# Reading an antibody interface with an archaeal tetraphosphatase

The target is an archaeal asymmetrical bis(5'-nucleosyl)-tetraphosphatase, possibly one domain of it. The site spans helices, loops and strands, mixing charged and hydrophobic side chains. The binder is an antibody Fv. All structures and binding effects here come from computation, and none is measured.

Target sequence: MVYGSEKILRCEKSCGAIVYRIEKEEIHILLVQMNRGHWSFPKGNIKRSETEDQTALRELKEETNLEIEIFDGFKQPVSFLSETNTLKDVIYILAKPKSLIIHRQETEIRSIHWFKFEEALDILTYDKDNEILKKALLRINDIQRIL

Starting binder: VH: DVQLQESGPSLVKPSQTLSLTCSVTGDSNGYIPMSWIRKFPGNRLEYMGYVPDEENKNYNPSLKSRISITRDTSKNQYYLDLNSVTTEDTATYYCANRTLSYWGQGTLVTVSA VL: DIVLTQSPATLSVTPGNSVSLSCRASQSVYSWLHWYQQKSHESPRLLIKAASTLVSGIPSRFSGSGSGTDFTLSINSVETEDFGMYFCQQYQSSPYTFGGGTKLEIK

Here is the predicted structure of the unmutated complex.
Amino acid sequence: MVYGSEKILRCEKSCGAIVYRIEKEEIHILLVQMNRGHWSFPKGNIKRSETEDQTALRELKEETNLEIEIFDGFKQPVSFLSETNTLKDVIYILAKPKSLIIHRQETEIRSIHWFKFEEALDILTYDKDNEILKKALLRINDIQRIL
Amino acid sequence: DVQLQESGPSLVKPSQTLSLTCSVTGDSNGYIPMSWIRKFPGNRLEYMGYVPDEENKNYNPSLKSRISITRDTSKNQYYLDLNSVTTEDTATYYCANRTLSYWGQGTLVTVSA
Amino acid sequence: DIVLTQSPATLSVTPGNSVSLSCRASQSVYSWLHWYQQKSHESPRLLIKAASTLVSGIPSRFSGSGSGTDFTLSINSVETEDFGMYFCQQYQSSPYTFGGGTKLEIK
Repeated sequence: MVYGSEKILRCEKSCGAIVYRIEKEEIHILLVQMNRGHWSFPKGNIKRSETEDQTALRELKEETNLEIEIFDGFKQPVSFLSETNTLKDVIYILAKPKSLIIHRQETEIRSIHWFKFEEALDILTYDKDNEILKKALLRINDIQRIL
Repeated sequence: DVQLQESGPSLVKPSQTLSLTCSVTGDSNGYIPMSWIRKFPGNRLEYMGYVPDEENKNYNPSLKSRISITRDTSKNQYYLDLNSVTTEDTATYYCANRTLSYWGQGTLVTVSA
Repeated sequence: DIVLTQSPATLSVTPGNSVSLSCRASQSVYSWLHWYQQKSHESPRLLIKAASTLVSGIPSRFSGSGSGTDFTLSINSVETEDFGMYFCQQYQSSPYTFGGGTKLEIK
């Protein structure tokens, strides 16, 4: 199997969540800073026999202590090839928190923070995450119009 | 407060490589990737690109084979290399944050024989 | 590439009057458009983000409107400090692009 001009040596699949909340009529997005220093959405590797939703729920709990409520109808894939020729596939779902009590997983996470939406666009390290957040806004606006 | 300062030569000869440094000081949020932008004579602005890591390079296609953006995290510096310059590369070069909300002061680079 | 066309190229105004600057995109950029002011020998200054959100610290006489392909920057009661260049910039898709600018000058 190849990806672009590279041979694929290994495939990994991860699931994560764009978690938002409304505070004072402003959208806030949960981002994590990995120990390497980059900012992204919380995510982790899928386990055998887990669905994508089950993975996102588990990883959010493990990395941040948040329990989340998933919104149907939003799943955004992103793929990239690591330097070790591992094809990494990530699926992001959209969710809101059930509580706001956060405890970071210190082995993987340097910081956890709620950013206002536009600040999250500044802080997200990768262009593909930035693009996915833009798509999430469209869905968030649809959800908030109905509520 | 985060401050950005561009530095490098003000004059480069055609066919040479233009090399600039963006130094980041003050309070920063770790590994925020810096973008490079240039403004030509006549007020045209061009986004050049940014590279958050070696696996995700985002370059303007018009510069694709000529541009390289790298960083030194220990010095908190970002580097722009532009190969094979011509007089059409004369511009003021800026670095800025990811969403372009704050910019360095810019450095004028003239490409002339 | 997404082309942004700003009009007019030059706008002459007496201080105290209100003006509107136009930016049109060659294809939809939804709301992912910024407005900048740039005075001589200065770096661009972000005024309006995401088409309509006023940046903290920017005077309230500035406002932005529009979505999709047609965008407007409005300045209510222009002050002498407002003269300079104004640029729109899209960040819907790479490469990000800028408009050609509108020069706001004293009449």

Numbering runs sequentially along each chain, without an antibody numbering scheme. Binder residues are labelled heavy-chain or light-chain; all others are the target's. Each candidate is built from and compared with the incumbent, the best design so far.

## 1. Heavy-chain 56, light-chain 32

With N to V at heavy-chain position 56 and W to Q at light-chain position 32, the candidate is expected to be a much weaker binder. The asparagine lies against Y126, and the tryptophan covers F117, K134 and L137. Glutamine may suit that largely hydrophobic patch poorly, but the candidate has no reliable pose to inspect.

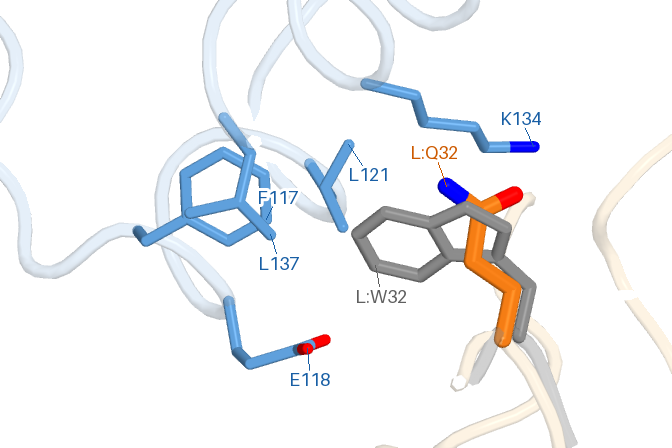
Light-chain W to Q at position 32 near F117, K134 and L137, with the old side chain gray, the new orange and target residues blue. Each close-up shows one of several predicted models, with close polar atoms joined by dashes; the text follows the consensus of the predictions, so the two can differ.

## 2. Heavy-chain 98, light-chain 96

R to G at heavy-chain position 98 and Y to W at light-chain position 96 also give a much weaker expected binder. The arginine forms a salt bridge with D127, and the tyrosine hydrogen-bonds to it. Removing both the charge and the hydroxyl may explain why no dependable pose emerges.

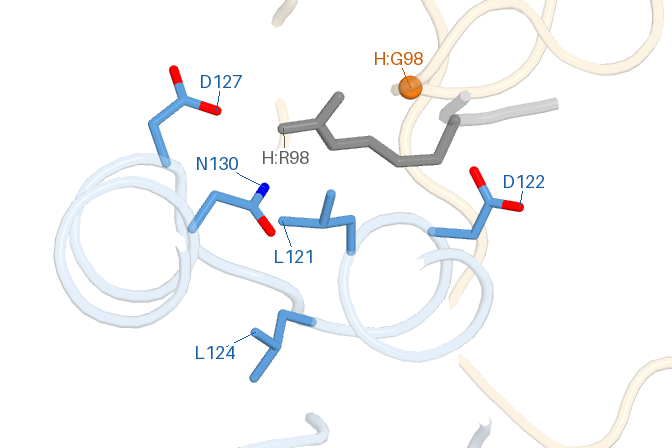
Heavy-chain R to G at position 98, near D122, D127 and N130.

## 3. Heavy-chain 32 and 98

The heavy chain takes I to Y at position 32 and R to Q at position 98, and predicted binding is far weaker. Isoleucine only grazes D122 and I123, and tyrosine finds no stable contact. Glutamine hydrogen-bonds to D127 and the L124 backbone but, being neutral, cannot keep the salt bridge.

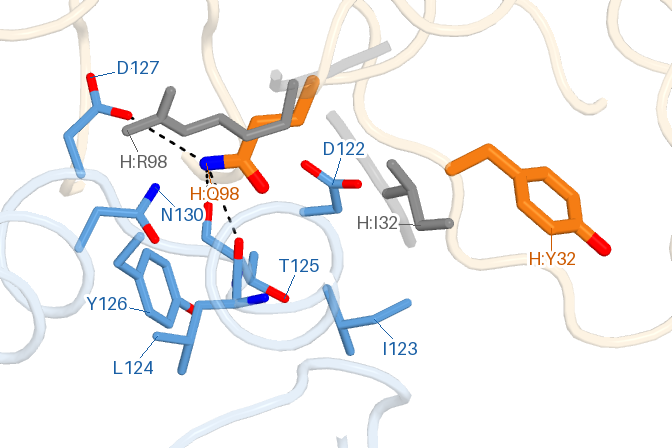
Heavy-chain R to Q at position 98 and I to Y at position 32, near D122, I123, L124 and D127.

## 4. Heavy-chain 52 and 98

Pairing P to I at position 52 with R to N at position 98, both heavy-chain, is expected to make a much weaker binder. The candidate cannot be placed with confidence. Isoleucine may crowd T125 and Y126, where proline rests, while asparagine lacks arginine's charge and reach.

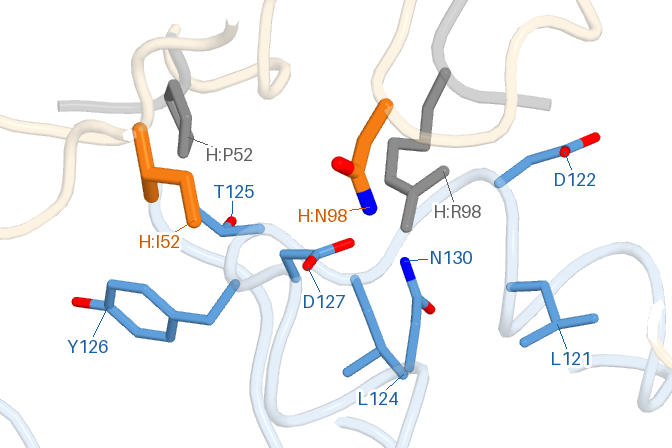
Heavy-chain R to N at position 98 and P to I at position 52, near T125, Y126 and D127.

## 5. Heavy-chain 50, light-chain 92

Y to E at heavy-chain position 50 and Q to D at light-chain position 92 leave expected binding about unchanged. Glutamate swaps packing on D127 for a nearby like charge, and heavy-chain R98 loses its salt bridge. New contacts may compensate, including a hydrogen bond from the aspartate's backbone to K134. The incumbent stays.

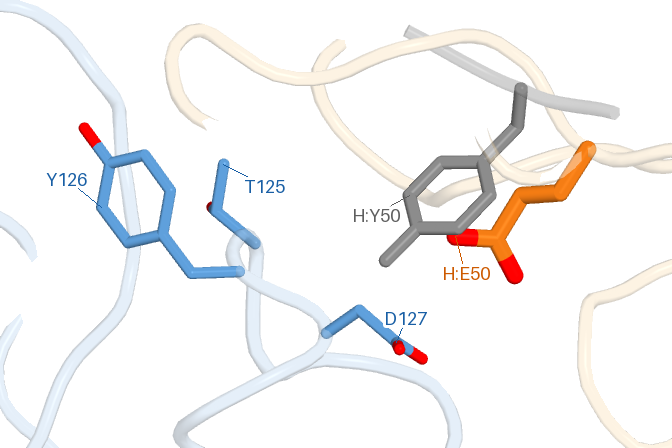
Heavy-chain Y to E at position 50, near T125, Y126 and D127.

## 6. Heavy-chain 98, light-chain 32

With R to K at heavy-chain position 98 and W to F at light-chain position 32, the candidate is expected to be a stronger binder and becomes the incumbent. Lysine stays positive but trades arginine's salt bridge for hydrogen bonds to N130 and the L121 and L124 backbones. Its compact tip may fit better among these oxygens. Phenylalanine keeps tryptophan's three partners, and light-chain Y91 gains a hydrogen bond to E118. Neither replacement can be credited alone.

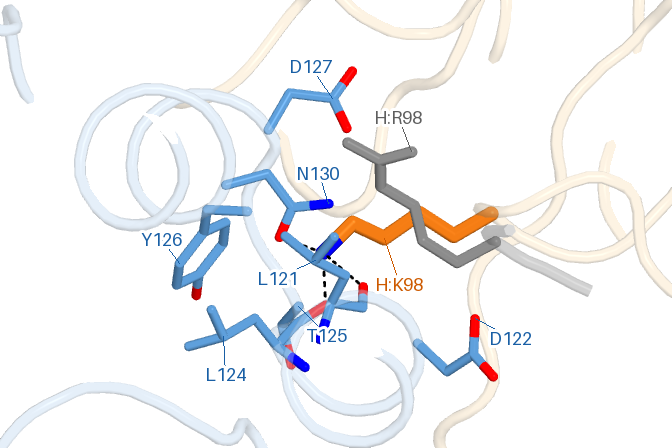
Heavy-chain R to K at position 98, near L121, L124, D127 and N130.

## 7. Heavy-chain 29 and 97

N to F at position 29 and N to R at position 97, both heavy-chain, yield a stronger expected binder, and both carry forward. Neither asparagine holds a steady contact in the previous incumbent. Phenylalanine now nestles against W39, H113 and F115, its backbone hydrogen-bonding to Q33, while arginine lies against acidic D122. Both plausibly help, one through ring packing and the other through complementary charge.

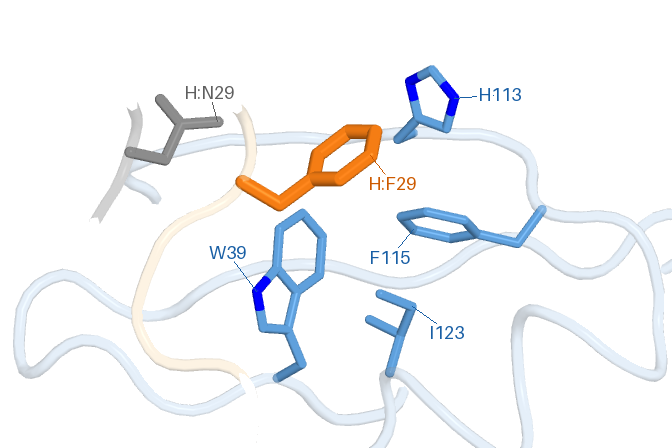
Heavy-chain N to F at position 29 near W39, H113 and F115, with the old binder laid onto the new pose.

## 8. Heavy-chain 98, light-chain 49

After K to M at heavy-chain position 98 and K to F at light-chain position 49, expect a much weaker binder. No trustworthy pose results. Methionine cannot reproduce lysine's hydrogen bonds to N130 and the L124 and Y126 backbones. The framework replacement also removes a positive charge beside E118, so the cause is uncertain.

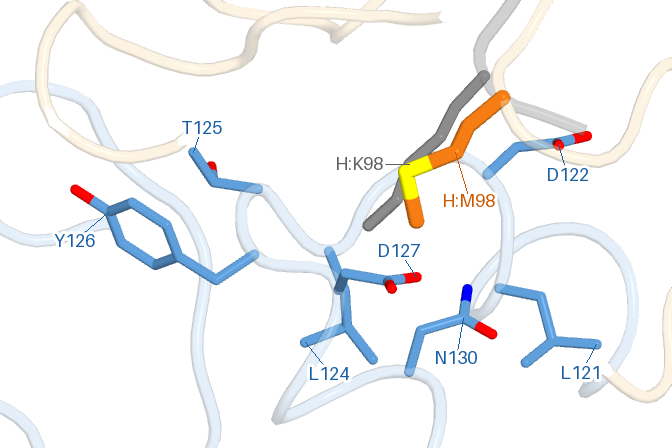
Heavy-chain K to M at position 98, near L124, Y126 and N130.

## 9. Heavy-chain 58, light-chain 92

N to Y at heavy-chain position 58 and Q to D at light-chain position 92 produce a comparable expected binder, so neither is kept. Tyrosine packs against D127, which asparagine only brushes. Glutamine and aspartate both bond to K134 through their backbone, which may explain the tolerance there.

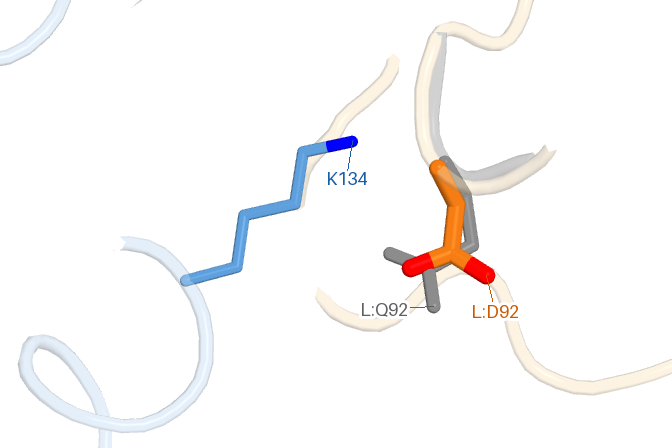
Light-chain Q to D at position 92, near K134.

## 10. Heavy-chain 58, light-chain 91

Combining N to R at heavy-chain position 58 with Y to S at light-chain position 91 gives a far weaker predicted binder. Arginine adds a salt bridge to D127. Serine keeps the backbone bond to K134 but loses tyrosine's hydrogen bond to E118 and its packing on E118 and L121. Those losses may outweigh the new ion pair.

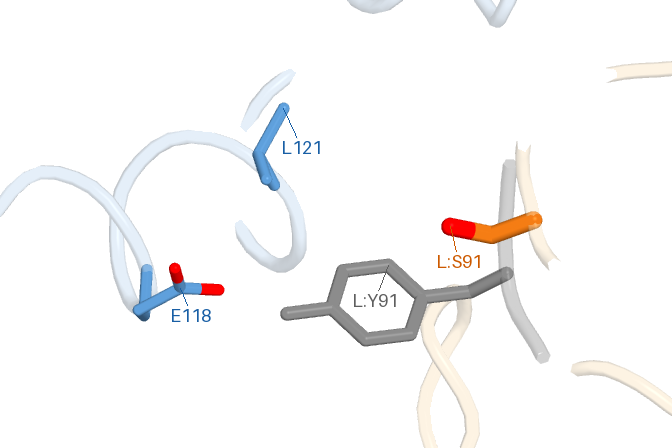
Light-chain Y to S at position 91, near E118 and L121.

## 11. Heavy-chain 50 and 52

The heavy chain takes Y to H at position 50 and P to A at position 52, and this new incumbent is expected to be a stronger binder. Histidine keeps a hydrogen bond to D127 but drops tyrosine's other contacts. Alanine touches T125 but releases Y126, and heavy-chain P33 gains packing on I123. Smaller side chains may let the loops settle better, though the contacts alone do not explain the gain.

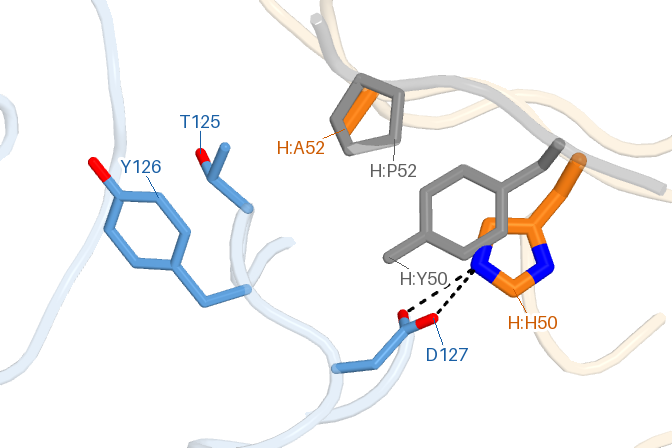
Heavy-chain Y to H at position 50 and P to A at position 52, near T125, Y126 and D127.

## 12. Light-chain 32 and 49

F to I at position 32 and K to Y at position 49, both light-chain, make a weaker expected binder. Isoleucine retains K134 but loses F117 and L137. Tyrosine packs on F117 and E118 and hydrogen-bonds to E26, where lysine only skims E118. Meanwhile light-chain Y91 loses its bond to E118 and gains one to N130. Either replacement could be responsible.

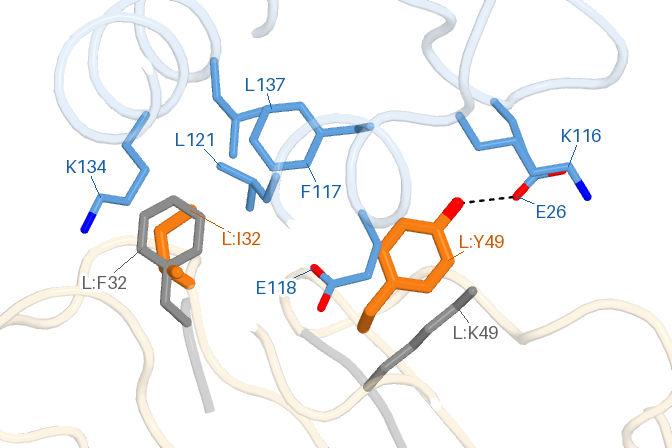
Light-chain F to I at position 32 and K to Y at position 49, near E26, F117, E118, K134 and L137.

## 13. Heavy-chain 30, light-chain 32

With G to D at heavy-chain position 30 and F to R at light-chain position 32, predicted binding is much the same. Aspartate keeps glycine's backbone bond to W39 and adds a hydrogen bond to Q33 and a salt bridge to R110. These may offset arginine's loss of packing on F117 and L137. The incumbent remains.

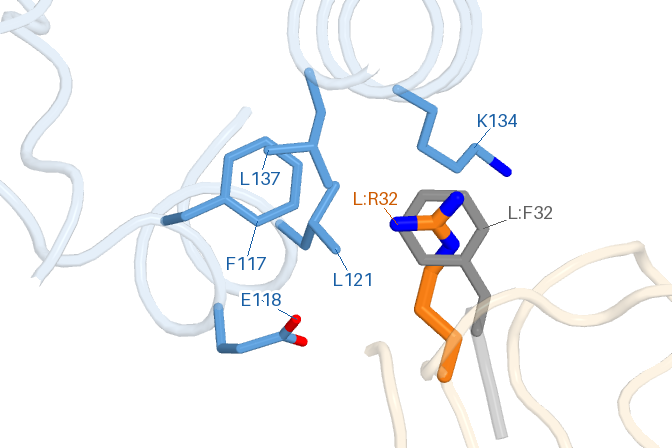
Light-chain F to R at position 32, near F117, K134 and L137.

## 14. Heavy-chain 29 and 52

F to I at position 29 and A to L at position 52, both heavy-chain, are expected to give a much weaker binder. Isoleucine holds none of phenylalanine's contacts with W39, H113 and F115, suggesting that hydrophobicity alone is insufficient there. Leucine reaches Y126 as well as T125, but heavy-chain I32 and P33 lose I123, perhaps because its bulk shifts the fit.

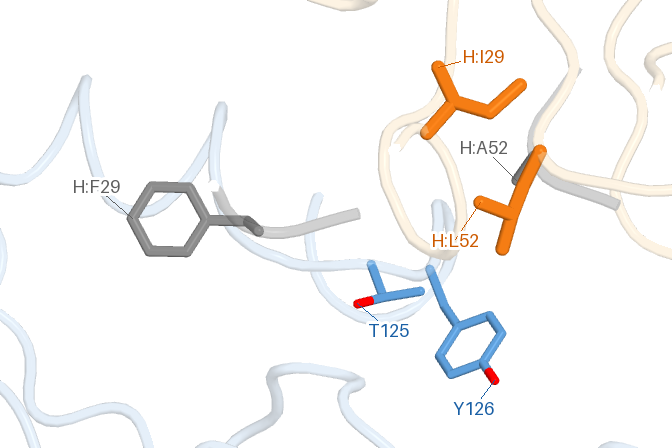
Heavy-chain F to I at position 29 and A to L at position 52, near T125 and Y126, with the old binder laid onto the new pose.

## 15. Heavy-chain 31, light-chain 32

Y to L at heavy-chain position 31 and F to L at light-chain position 32 give a similar expected binder, and neither is retained. The first leucine loses G37, H38 and T125; the second keeps only K134. Light-chain K49 gains a salt bridge with E26 but also nears like-charged K116, and heavy-chain F29 gains a backbone bond to W39. The contacts do not clearly explain this tolerance.

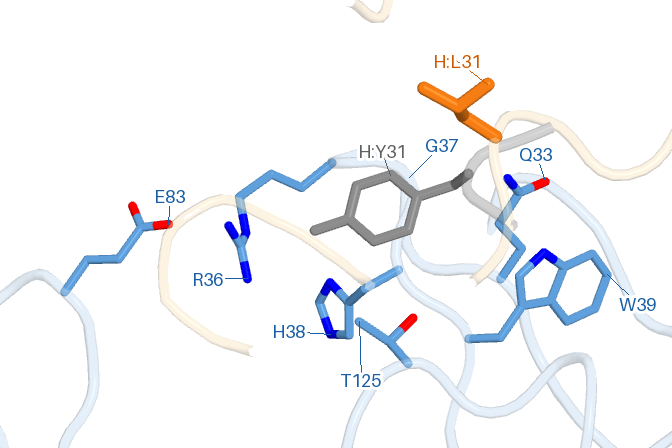
Heavy-chain Y to L at position 31, near G37, H38 and T125.

## 16. Heavy-chain 33, light-chain 91

P to R at heavy-chain position 33 with Y to S at light-chain position 91 is expected to be a much weaker binder. Arginine trades proline's packing on I123 for bonds to D127, N130 and the L121 and L124 backbones. It may compete with heavy-chain K98, which loses D122 and L124. Serine again gives up E118 and L121.

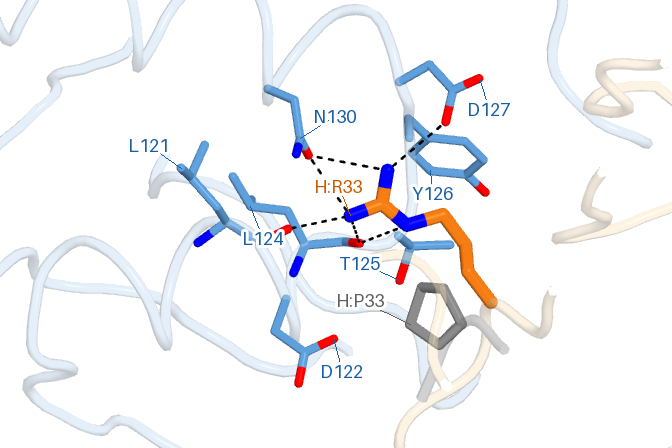
Heavy-chain P to R at position 33, near L121, L124, D127 and N130.

## What the target wants

Candidate 11 is the best overall, carrying the replacements from candidates 6, 7 and 11. It is expected to be a much stronger binder than the start, with a confidently modelled interface.

Final binder: VH: DVQLQESGPSLVKPSQTLSLTCSVTGDSFGYIPMSWIRKFPGNRLEYMGHVADEENKNYNPSLKSRISITRDTSKNQYYLDLNSVTTEDTATYYCARKTLSYWGQGTLVTVSA VL: DIVLTQSPATLSVTPGNSVSLSCRASQSVYSFLHWYQQKSHESPRLLIKAASTLVSGIPSRFSGSGSGTDFTLSINSVETEDFGMYFCQQYQSSPYTFGGGTKLEIK

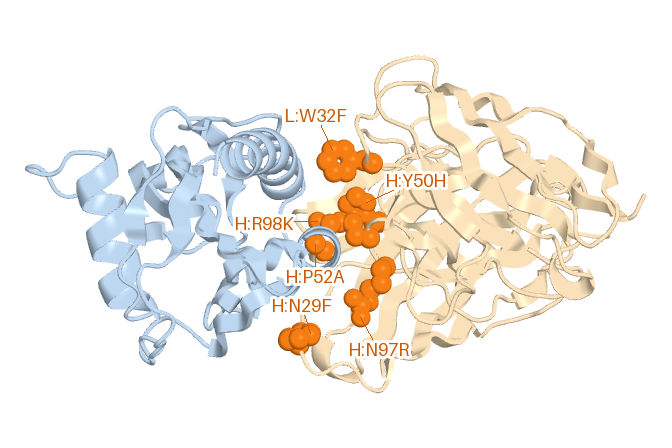
The final complex, with the target pale blue, the binder pale orange and side chains that differ from the start as orange spheres.

Because replacements come in pairs, these preferences are inferences. On the heavy chain, the predictions favor a positive side chain at 98, preferably lysine, among D122, L124, D127 and N130. They also favor an aromatic ring at 29 against W39, H113 and F115, arginine at 97 beside D122, histidine at 50 bonding to D127, and a small residue at 52 against T125.

On the light chain, they favor tyrosine at 91 for E118 and L121. Phenylalanine at 32 covers F117, K134 and L137, although candidates with leucine or arginine there fare similarly. Position 92 tolerates aspartate.

The predictions argue against neutral residues at heavy-chain 98, isoleucine or leucine at heavy-chain 52, and serine at light-chain 91. An added salt bridge to D127 does not rescue either candidate with that serine, so weigh each new contact against those lost.